Designing a minibinder for a Gemella transposase family protein

The target is a transposase family protein from Gemella, or possibly one domain of it.

Target sequence: MCNYSKSLKTTLQITDENIKILDKTEKIEINGCIHLVYYGVLEASSSSCPHCGKCEITNNGYRKVKVKMPTISDKSAILYLNKQRFICKDCRKSFTAQTTEVRKNSNTSKNLRAGIIKRLSKENTSKEIAESCAVSTNTVLRIQSDLSKTLERPKTLPYY

Starting binder sequence: SSAASFQRFLNMYAAALDPLQERSEREGMSDEEFEREFERVKDAVAEEHRRREAERERRRRQQ

This is the structural model for those sequences.
């Protein structure tokens, strides 16, 4: 049984009642740099499907995401957030519990992709970029591949 | 070479992202709005890149 910590939640500046922070902290080393590691769960009490609006939803496991948190006492911090997933029994589409608070604090996919692209332009290796951005090497390679495909696609006319 | 061409594209795209990120911070863009602008900038830079590469090839042939 996991114990939750209100003090760690306050330290991480998280006020979303649907987010619980586990009462444990770890240190990991990434490329010679030590990071503080926290763990959390996002369990929304959603009563309706965002796709069709109906109320027949059921649990569909969890999705773990890595969130770069603001520094804590000048130390790097990472939150592994386990987001609850659902499936709608009516439209059979899946969805994941949402929070604006952590997404806003992490500045994740939009700034992360931009940061990876900027590092690619400076001829860093995919391994170096992955370590600097705290992502897998495969994530960097996928972004590079998508950009290569964009250059190869003929851009004749937009379809709207 | 194609590697050099790809590097020139990356340089253009990276440079174009700076003002987008600055505008997003200043004006508080929604995530959905930012994603649209992010893809728009990619497509615009790719189109300009194609124009510049065609001009580079034209100049090379005139030697």
């Amino acid at each position: 049984m996991c114990n939750y910590s209100k003090s760690l939640k306050t330290t991480l500046q998280i006020t979303d009642e649907n987010i619980k922070i586990l009462d444990k902290t770890e240190k990991i080393e990434i490329n010679g740099c030590i990071h503080l590691v926290y763990y959390g769960v996002l369990e929304a009490s959603s009563s309706s499907c965002p796709h069709c609006g109906k109320c027949e939803i059921t649990n569909n496991g969890y999705r773990k995401v890595k969130v770069k948190m603001p520094t804590i006492s000048d130390k790097s911090a990472i939150l592994y957030l386990n987001k609850q997933r659902f499936i709608c029994k009516d439209c059979r589409k899946s969805f994941t519990a949402q929070t604006t608070e952590v997404r806003k604090n992490s500045n994740t996919s939009k700034n992360l992709r931009a940061g990876i692209i900027k590092r690619l332009s400076k001829e860093n290796t995919s391994k170096e970029i992955a370590e600097s951005c705290a992502v897998s090497t495969n994530t960097v390679l996928r972004i590079q591949s998508d950009l290569s495909k964009t250059l190869e696609r003929p851009k004749t006319l937009p379809y709207y | 070479s194609s590697a050099a061409s790809f590097q020139r594209f990356l340089n253009m795209y990276a440079a174009a992202l700076d003002p987008l990120q600055e505008r997003s911070e200043r004006e508080g863009m929604s995530d959905e709005e930012f994603e649209r602008e992010f893809e728009r900038v990619k497509d615009a830079v790719a189109e300009e890149h194609r124009r510049r590469e065609a001009e580079r090839e034209r100049r090379r042939r005139q030697q």

All structures and outcomes here are computed predictions, and none has been measured in a laboratory.

Design 1. The binder substitution Lys42Ala underperforms the starting design in silico. Lys42, in helix 2, lies against the target's Leu147 and Thr150, whereas the alanine variant cannot be placed reliably on the target. The long hydrocarbon stem of lysine may supply packing that a methyl group cannot. The starting design remains the parent.

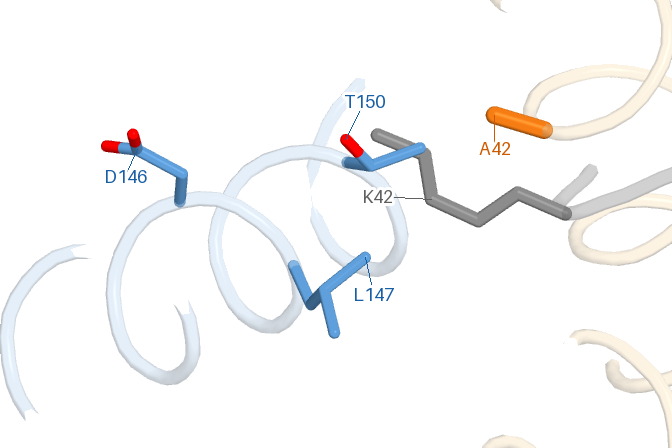
Lys42Ala near target Asp146, Leu147 and Thr150, with the old side chain in gray, the new one in orange and target residues in blue. The close-ups each come from a single predicted structure, whose polar contacts are dashed; the text follows the consensus of the predictions, so the two can differ.

Design 2. With Phe6Val, Phe34Arg and Lys42Ser, the modelled interface deteriorates. In the parent, Phe6 of helix 1 covers target Gln144, Leu147, Ser148 and Leu151, while Phe34 of helix 2 rests on target Lys110. The variant's placement is uncertain. Losing two aromatic rings and shortening residue 42 could each contribute, and none of the three is kept.

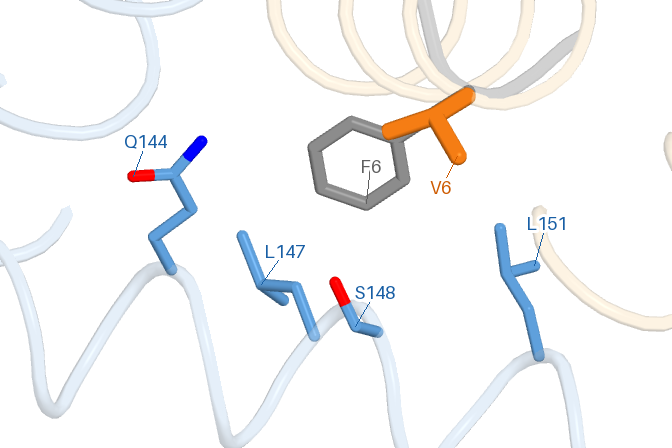
Phe6Val, overlaid on the parent's pose, beside target Gln144, Leu147, Ser148 and Leu151.

Design 3. Ser24Asp is expected to give a stronger binder. Ser24, in helix 1, only grazes target Lys110, and the aspartate has no persistent partner, so the contacts do not explain the gain. A negative charge may simply suit this lysine- and arginine-rich part of the target. This design becomes the parent.

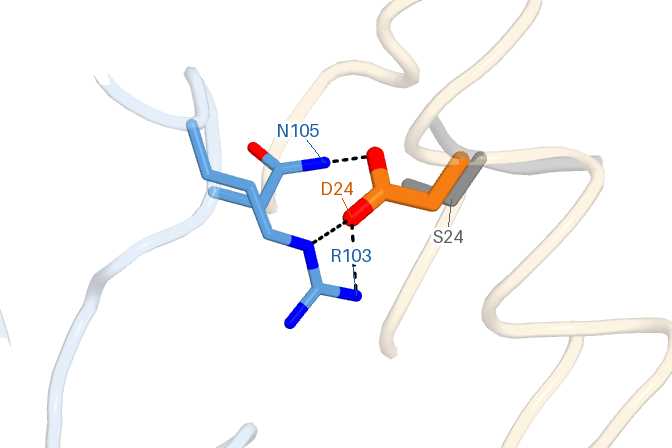
Ser24Asp in the new pose, with target Arg103 and Asn105.

Design 4. Leu10Arg, Asp31Pro and His49Gln together underperform by a wide margin in silico. The parent's Leu10 sits on target Leu120 and Ser121, His49 meets target Leu151, and Asp31, in the loop between the helices, brushes target Lys110. No dependable pose emerges for the variant. Putting a charge against Leu120 is a plausible cause, though the other substitutions may share the blame. The parent stays.

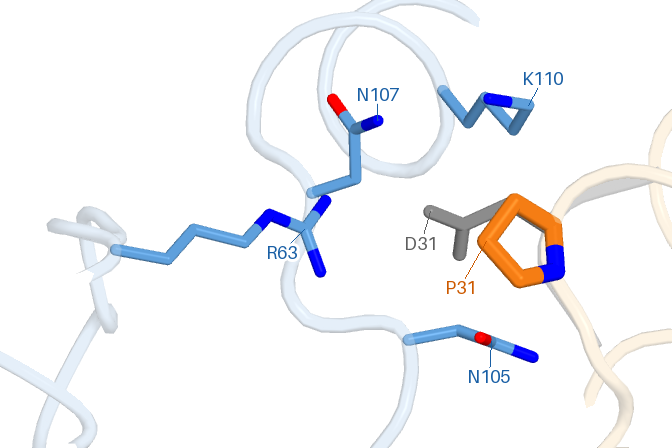
Asp31Pro, overlaid on the parent's pose, near target Arg63, Asn105, Asn107 and Lys110.

Design 5. The modelled interface improves with Asn11Gln and Tyr13Phe, both in helix 1. Residue 11 still just reaches target Ser121, and residue 13 still lies on target Ile117 and Leu147, a nonpolar surface that may prefer a ring without a hydroxyl. The binder's Gln7 also gains a hydrogen bond to the backbone of target Leu120. Neither substitution can be credited alone, and both pass into the new parent.

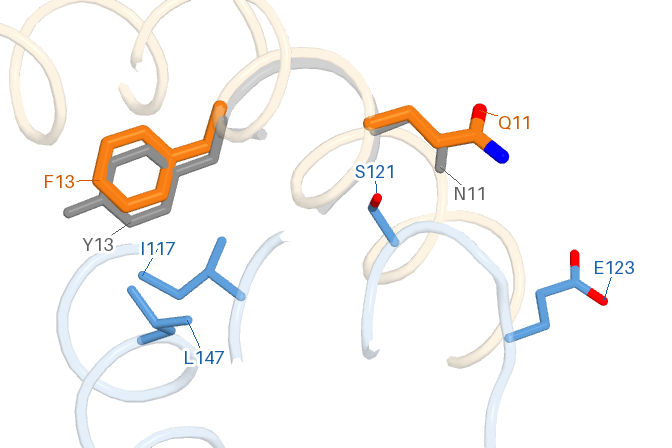
Tyr13Phe and Asn11Gln in the new pose, with target Ile117, Ser121, Glu123 and Leu147.

Design 6. Glu39Met leaves the modelled interface about as good as the parent's. Glu39, in helix 2, has no regular partner, and methionine merely skims target Arg113. A salt bridge that the parent makes between its Asp24 and target Arg63 disappears at no evident cost. The substitution is not retained.

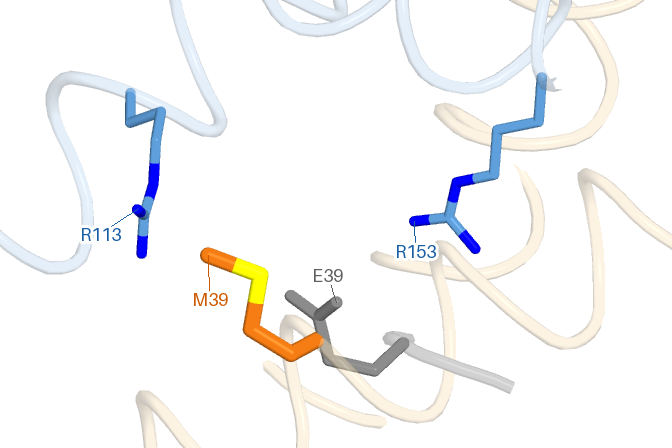
Glu39Met with target Arg113 and Arg153.

Design 7. Leu10Lys is expected to make a much weaker binder. Lysine still lies against target Leu120 and Ser121, but the binder shifts and its Asp24 loses the bridge to target Arg63. Charged groups are costly to remove from water, so this site probably needs a nonpolar side chain, which also fits the arginine result in design 4. Leu10 stays.

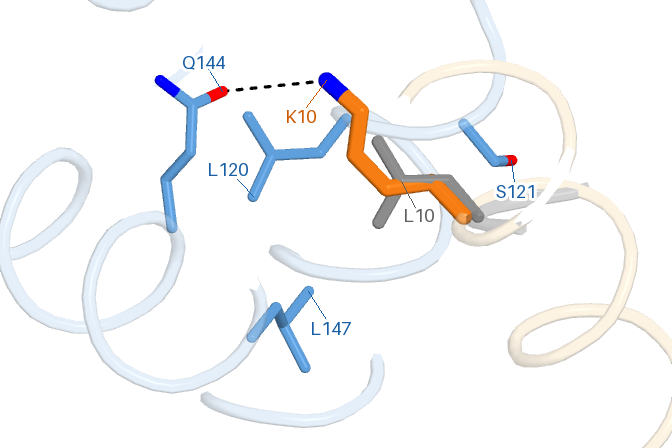
Leu10Lys in the new pose, with target Leu120, Ser121, Gln144 and Leu147.

Design 8. The combination of Phe13Ile, Glu27His and Glu32Gly outperforms the parent in silico. Ile13 touches target Ile117 and Leu147 more lightly than the ring did, His27 gives up a faint contact with target Arg85, and Gly32 in the loop grazes target Thr100. The binder settles into a different position: its Phe9 reaches target Thr150, and its Asp24 rests against and hydrogen bonds to target Thr15. Lost are the Asp24 and Asp31 salt bridges to target Arg63 and Lys110, respectively, and the Lys42 contact with Thr150. The gain may come from this overall repositioning, and all three substitutions are carried forward.

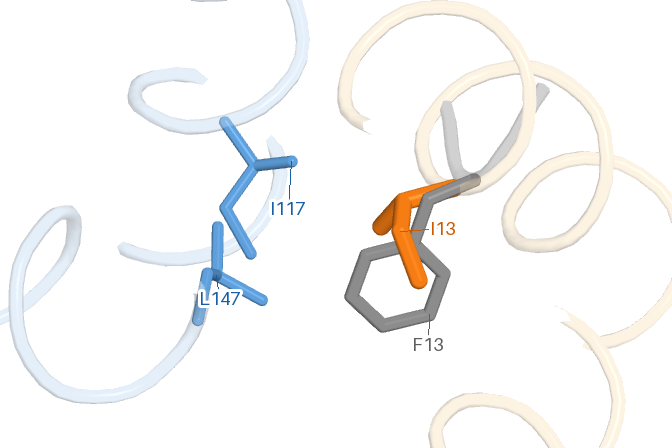
Phe13Ile in the new pose, with target Ile117 and Leu147.

Design 9. Ser30Tyr, Asp31Lys and Arg50Phe yield what is predicted to be a weaker binder. Residue 30 stays at the fringe of target Thr100. Lys31 keeps the aspartate's contact with target Gln98 but not its hydrogen bond to the Thr99 backbone. In helix 2, Arg50 hydrogen bonds to the backbone of target Leu151 and leans on Pro154, whereas phenylalanine only rests on Leu151. Either missing bond could matter, and the parent is unchanged.

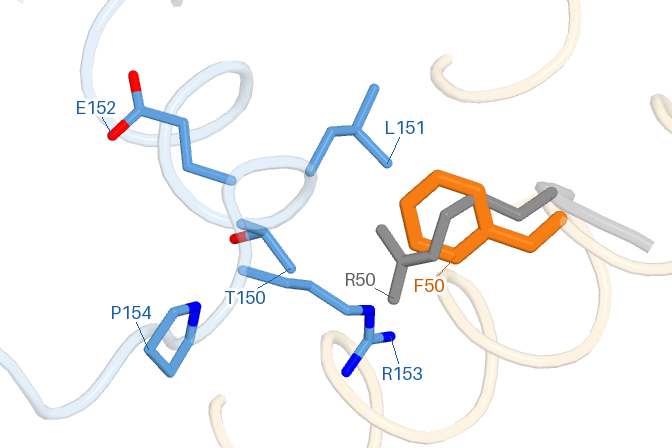
Arg50Phe beside target residues Thr150 through Pro154.

Design 10. Under Gln7Ile, Glu35Lys and Phe38Leu, the modelled interface deteriorates sharply. The parent's Gln7 hydrogen bonds to the target backbone at Leu120 and Ser121, Glu35 pairs with target Arg103 and Arg113, and Phe38 lies across Arg113 and Ile117. The variant has no trustworthy pose. Isoleucine cannot make those bonds, lysine would face two like charges, and leucine offers less surface, so all three are suspects and none is kept.

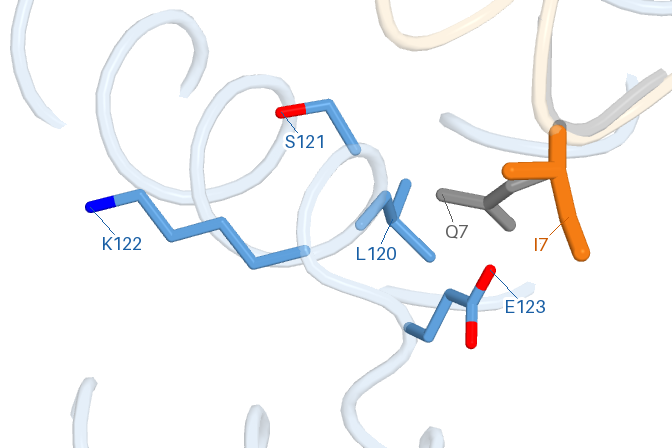
Gln7Ile, overlaid on the parent's pose, with target Leu120, Ser121, Lys122 and Glu123.

Design 11. Gln21Glu, Glu33Gly and Glu35Asp greatly underperform in silico. Residue 21 trades a hydrogen bond with target Lys118 for a salt bridge, and residue 33 remains marginal at target Thr100. Asp35 loses the bridges to both target arginines, apparently because it is one carbon too short. The binder's Glu39 picks up Arg103, but its Lys42 also nears that positive charge, and Asp31 leaves target Gln98 and Thr99. New salt bridges need not mean a better design, and the parent is retained.

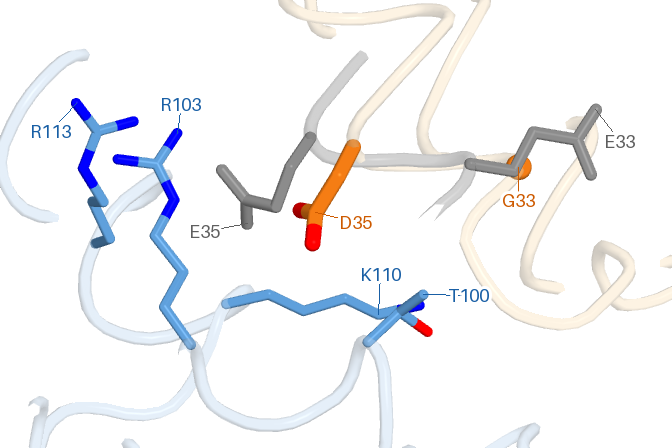
Glu35Asp and Glu33Gly with target Thr100, Arg103, Lys110 and Arg113.

Design 12. A weaker binder is expected from Phe6Ser, Gln21Tyr and Asp31Gln. Serine abandons the whole target patch that Phe6 covers. Tyr21 exchanges the hydrogen bond to target Lys118 for packing on Lys110 and Ala114, while Gln31 bonds to the backbone of target Val102 instead of Thr99. The binder's Phe9, Ala14 and Leu17 each lose a contact too. The missing ring is a likely but unproven cause, and the set is dropped.

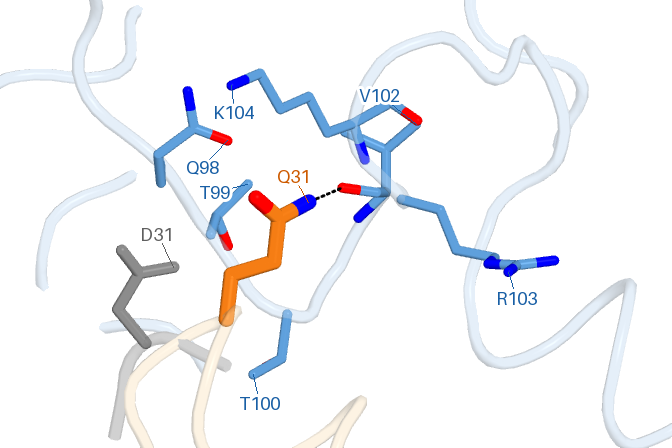
Asp31Gln with target Gln98, Thr99, Thr100, Val102, Arg103 and Lys104.

Design 13. The modelled interface deteriorates with Asp24Glu and Arg50Trp. Glu24 preserves the aspartate's hydrogen bond to target Thr15 and its salt bridge to Lys110, but no longer nestles against Thr15. Trp50 lies on target Leu151 without the backbone bond or the Pro154 contact, suggesting that bulk does not replace arginine's polar tip. The binder's Glu35 also loses its bridge to target Arg113. Neither substitution is kept.

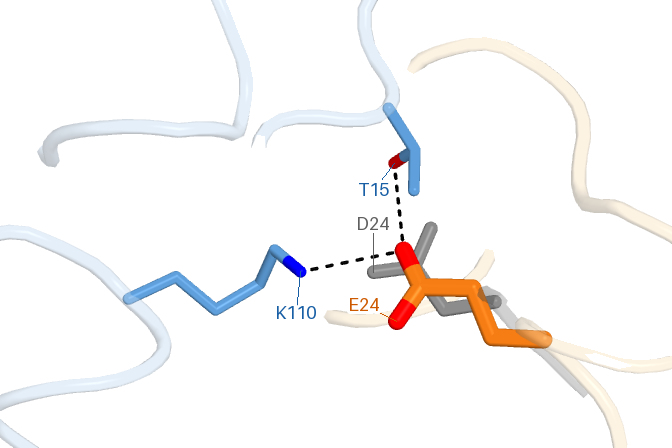
Asp24Glu with target Thr15 and Lys110.

Design 14. Gln7Lys, Asp24Ala and Gly32Glu underperform the parent in silico. Lys7 still bonds to the target backbone, now at Leu120 and Lys122, and residue 32 stays on the edge of target Thr100. Ala24, with no carboxylate, loses both Thr15 and Lys110 of the target. That is the most visible loss, though its effect is not isolated. The parent stands.

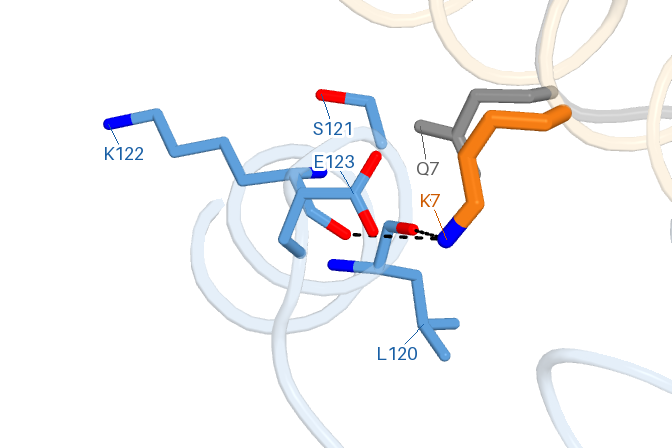
Gln7Lys with target Leu120, Ser121, Lys122 and Glu123.

Design 15. Val41Ala performs about the same as the parent in silico. Neither side chain at this helix 2 position consistently meets the target. The binder's Asp31 loses its bond to target Thr99 and Lys42 leaves target Leu147, so these contacts may be dispensable in this pose. Val41 is kept.

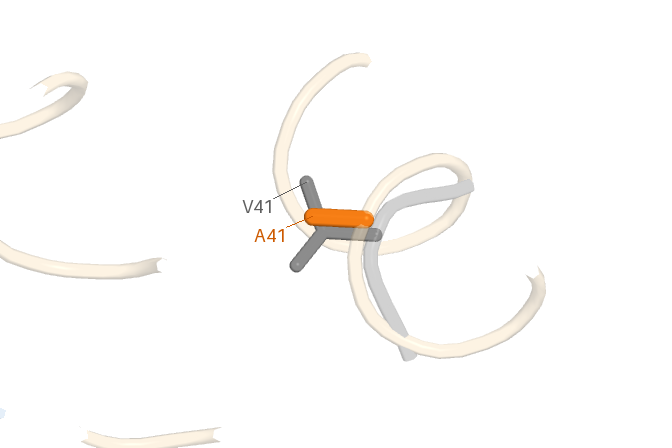
Val41Ala, with no target residue close enough to be drawn.

Design 16. With Lys42Arg, Ala46Val and Arg50Lys, all in helix 2, the binder is predicted to be weaker. Val46 presses more fully on target Thr150 and Leu151 than alanine does. However, Arg42 moves from target Leu147 to Thr150, close to the like-charged Arg153, and Lys50 loses the Leu151 backbone bond and the Pro154 contact. Repulsion and lost bonding may outweigh the added packing. The parent remains.

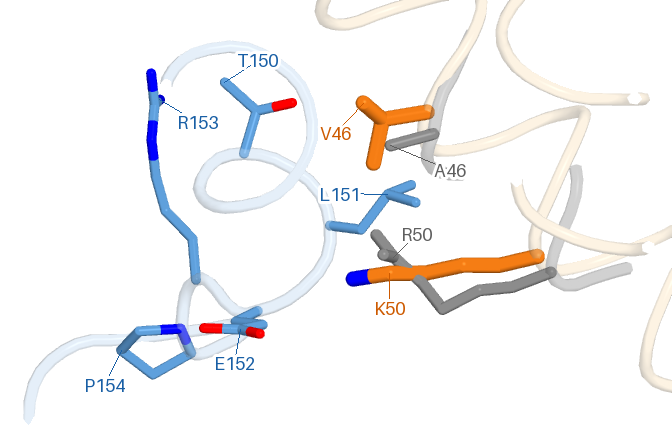
Arg50Lys and Ala46Val beside target residues Thr150 through Pro154.

Design 17. The modelled interface deteriorates badly with Asp18Asn, Glu33Gln and Asp43Ser, each of which removes a negative charge. Asn18, in helix 1, loses the salt bridge to target Lys118, while residues 33 and 43 give up slight contacts with target Thr100 and Thr150. The binder shifts, and its Asp31 and Lys42 lose their partners. The broken bridge, weaker attraction to a basic surface, or both may be responsible. All three are discarded.

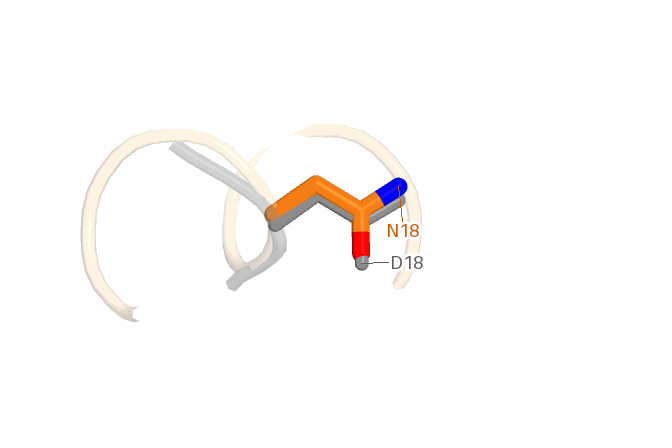
Asp18Asn in the new pose, with no target residue close enough to be drawn.

Design 18. Arg50Met on its own underperforms in silico. Methionine only brushes target Leu151 and Lys155, and the binder's Asp31 leaves target Gln98 and Thr99, coming near the like-charged Asp16. Phenylalanine, tryptophan, lysine and methionine at position 50 all miss the Leu151 backbone bond and the Pro154 contact, which suggests that arginine's reach and guanidinium group matter. Arg50 stays.

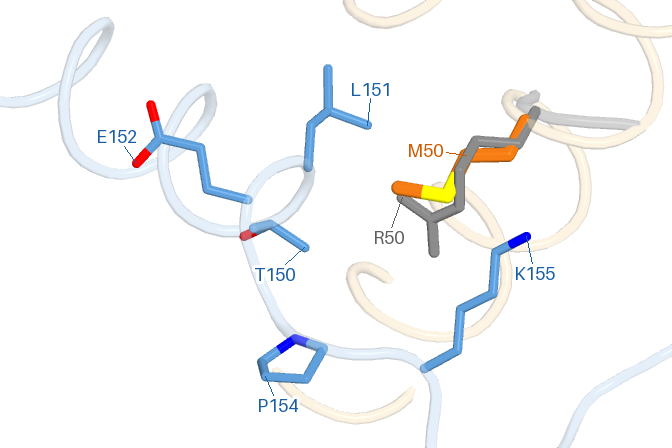
Arg50Met with target Thr150, Leu151, Glu152, Pro154 and Lys155.

Design 19. Ser2Pro and Gln7Met are expected to give a weaker binder. Residue 2 has no lasting target contact in either form. Met7 lies against target Ser121 and Glu123 but lacks glutamine's two backbone hydrogen bonds. Their loss is the likelier explanation, although proline could also affect the start of helix 1. Neither is adopted.

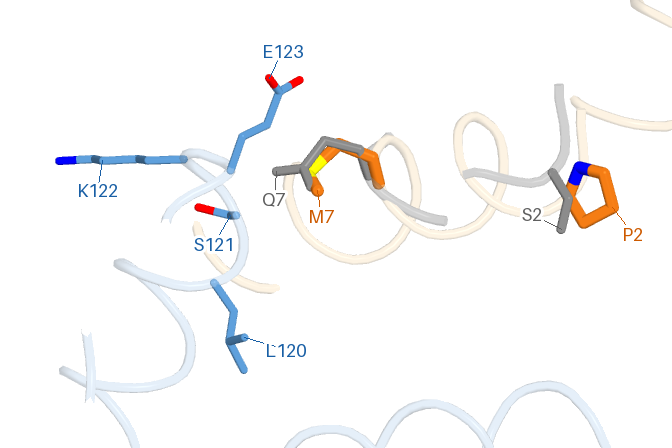
Gln7Met and Ser2Pro, with target Leu120, Ser121, Lys122 and Glu123.

The best overall is design 8, which carries Asn11Gln, Tyr13Ile, Ser24Asp, Glu27His and Glu32Gly. It far outperforms the starting design in silico, and its interface is predicted with confidence.

Final binder sequence: SSAASFQRFLQMIAAALDPLQERDERHGMSDGEFEREFERVKDAVAEEHRRREAERERRRRQQ

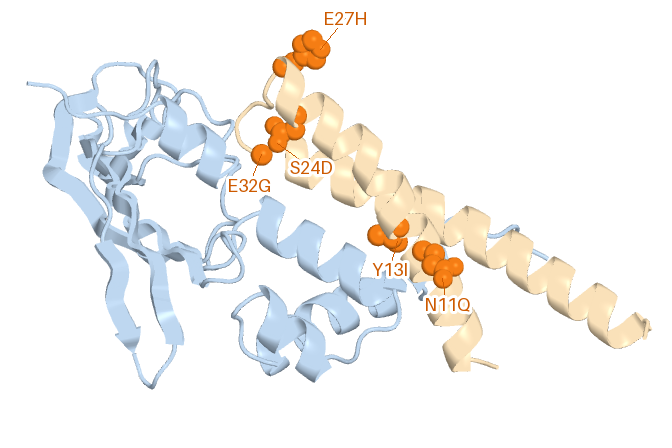
The final complex, with the target in pale blue, the binder in pale orange and side chains that differ from the start as orange spheres.

Against this target, the predictions favor a nonpolar core: binder Phe6 and Phe9 on target Leu147 and Leu151, Leu10 on Leu120, and Leu17 and Phe38 around Ile117. Around that core they favor acidic side chains facing the target's positive charges, with binder Asp18 at Lys118, Asp24 at Lys110 and Thr15, and the longer Glu35 at Arg103 and Arg113. They also favor hydrogen bond donors for the target's backbone, namely binder Gln7 at Leu120 and Ser121, and Arg50 at Leu151.

The clearest things to avoid, each tested alone, are a positive charge at binder position 10, replacing Arg50 with methionine, and trimming Lys42 to alanine in the starting pose. Combined substitutions also argue, less directly, against shrinking Phe6, shortening or reversing the charge of Glu35, and removing acidic residues from the interface. Positions 39 and 41 appear tolerant of the changes tried.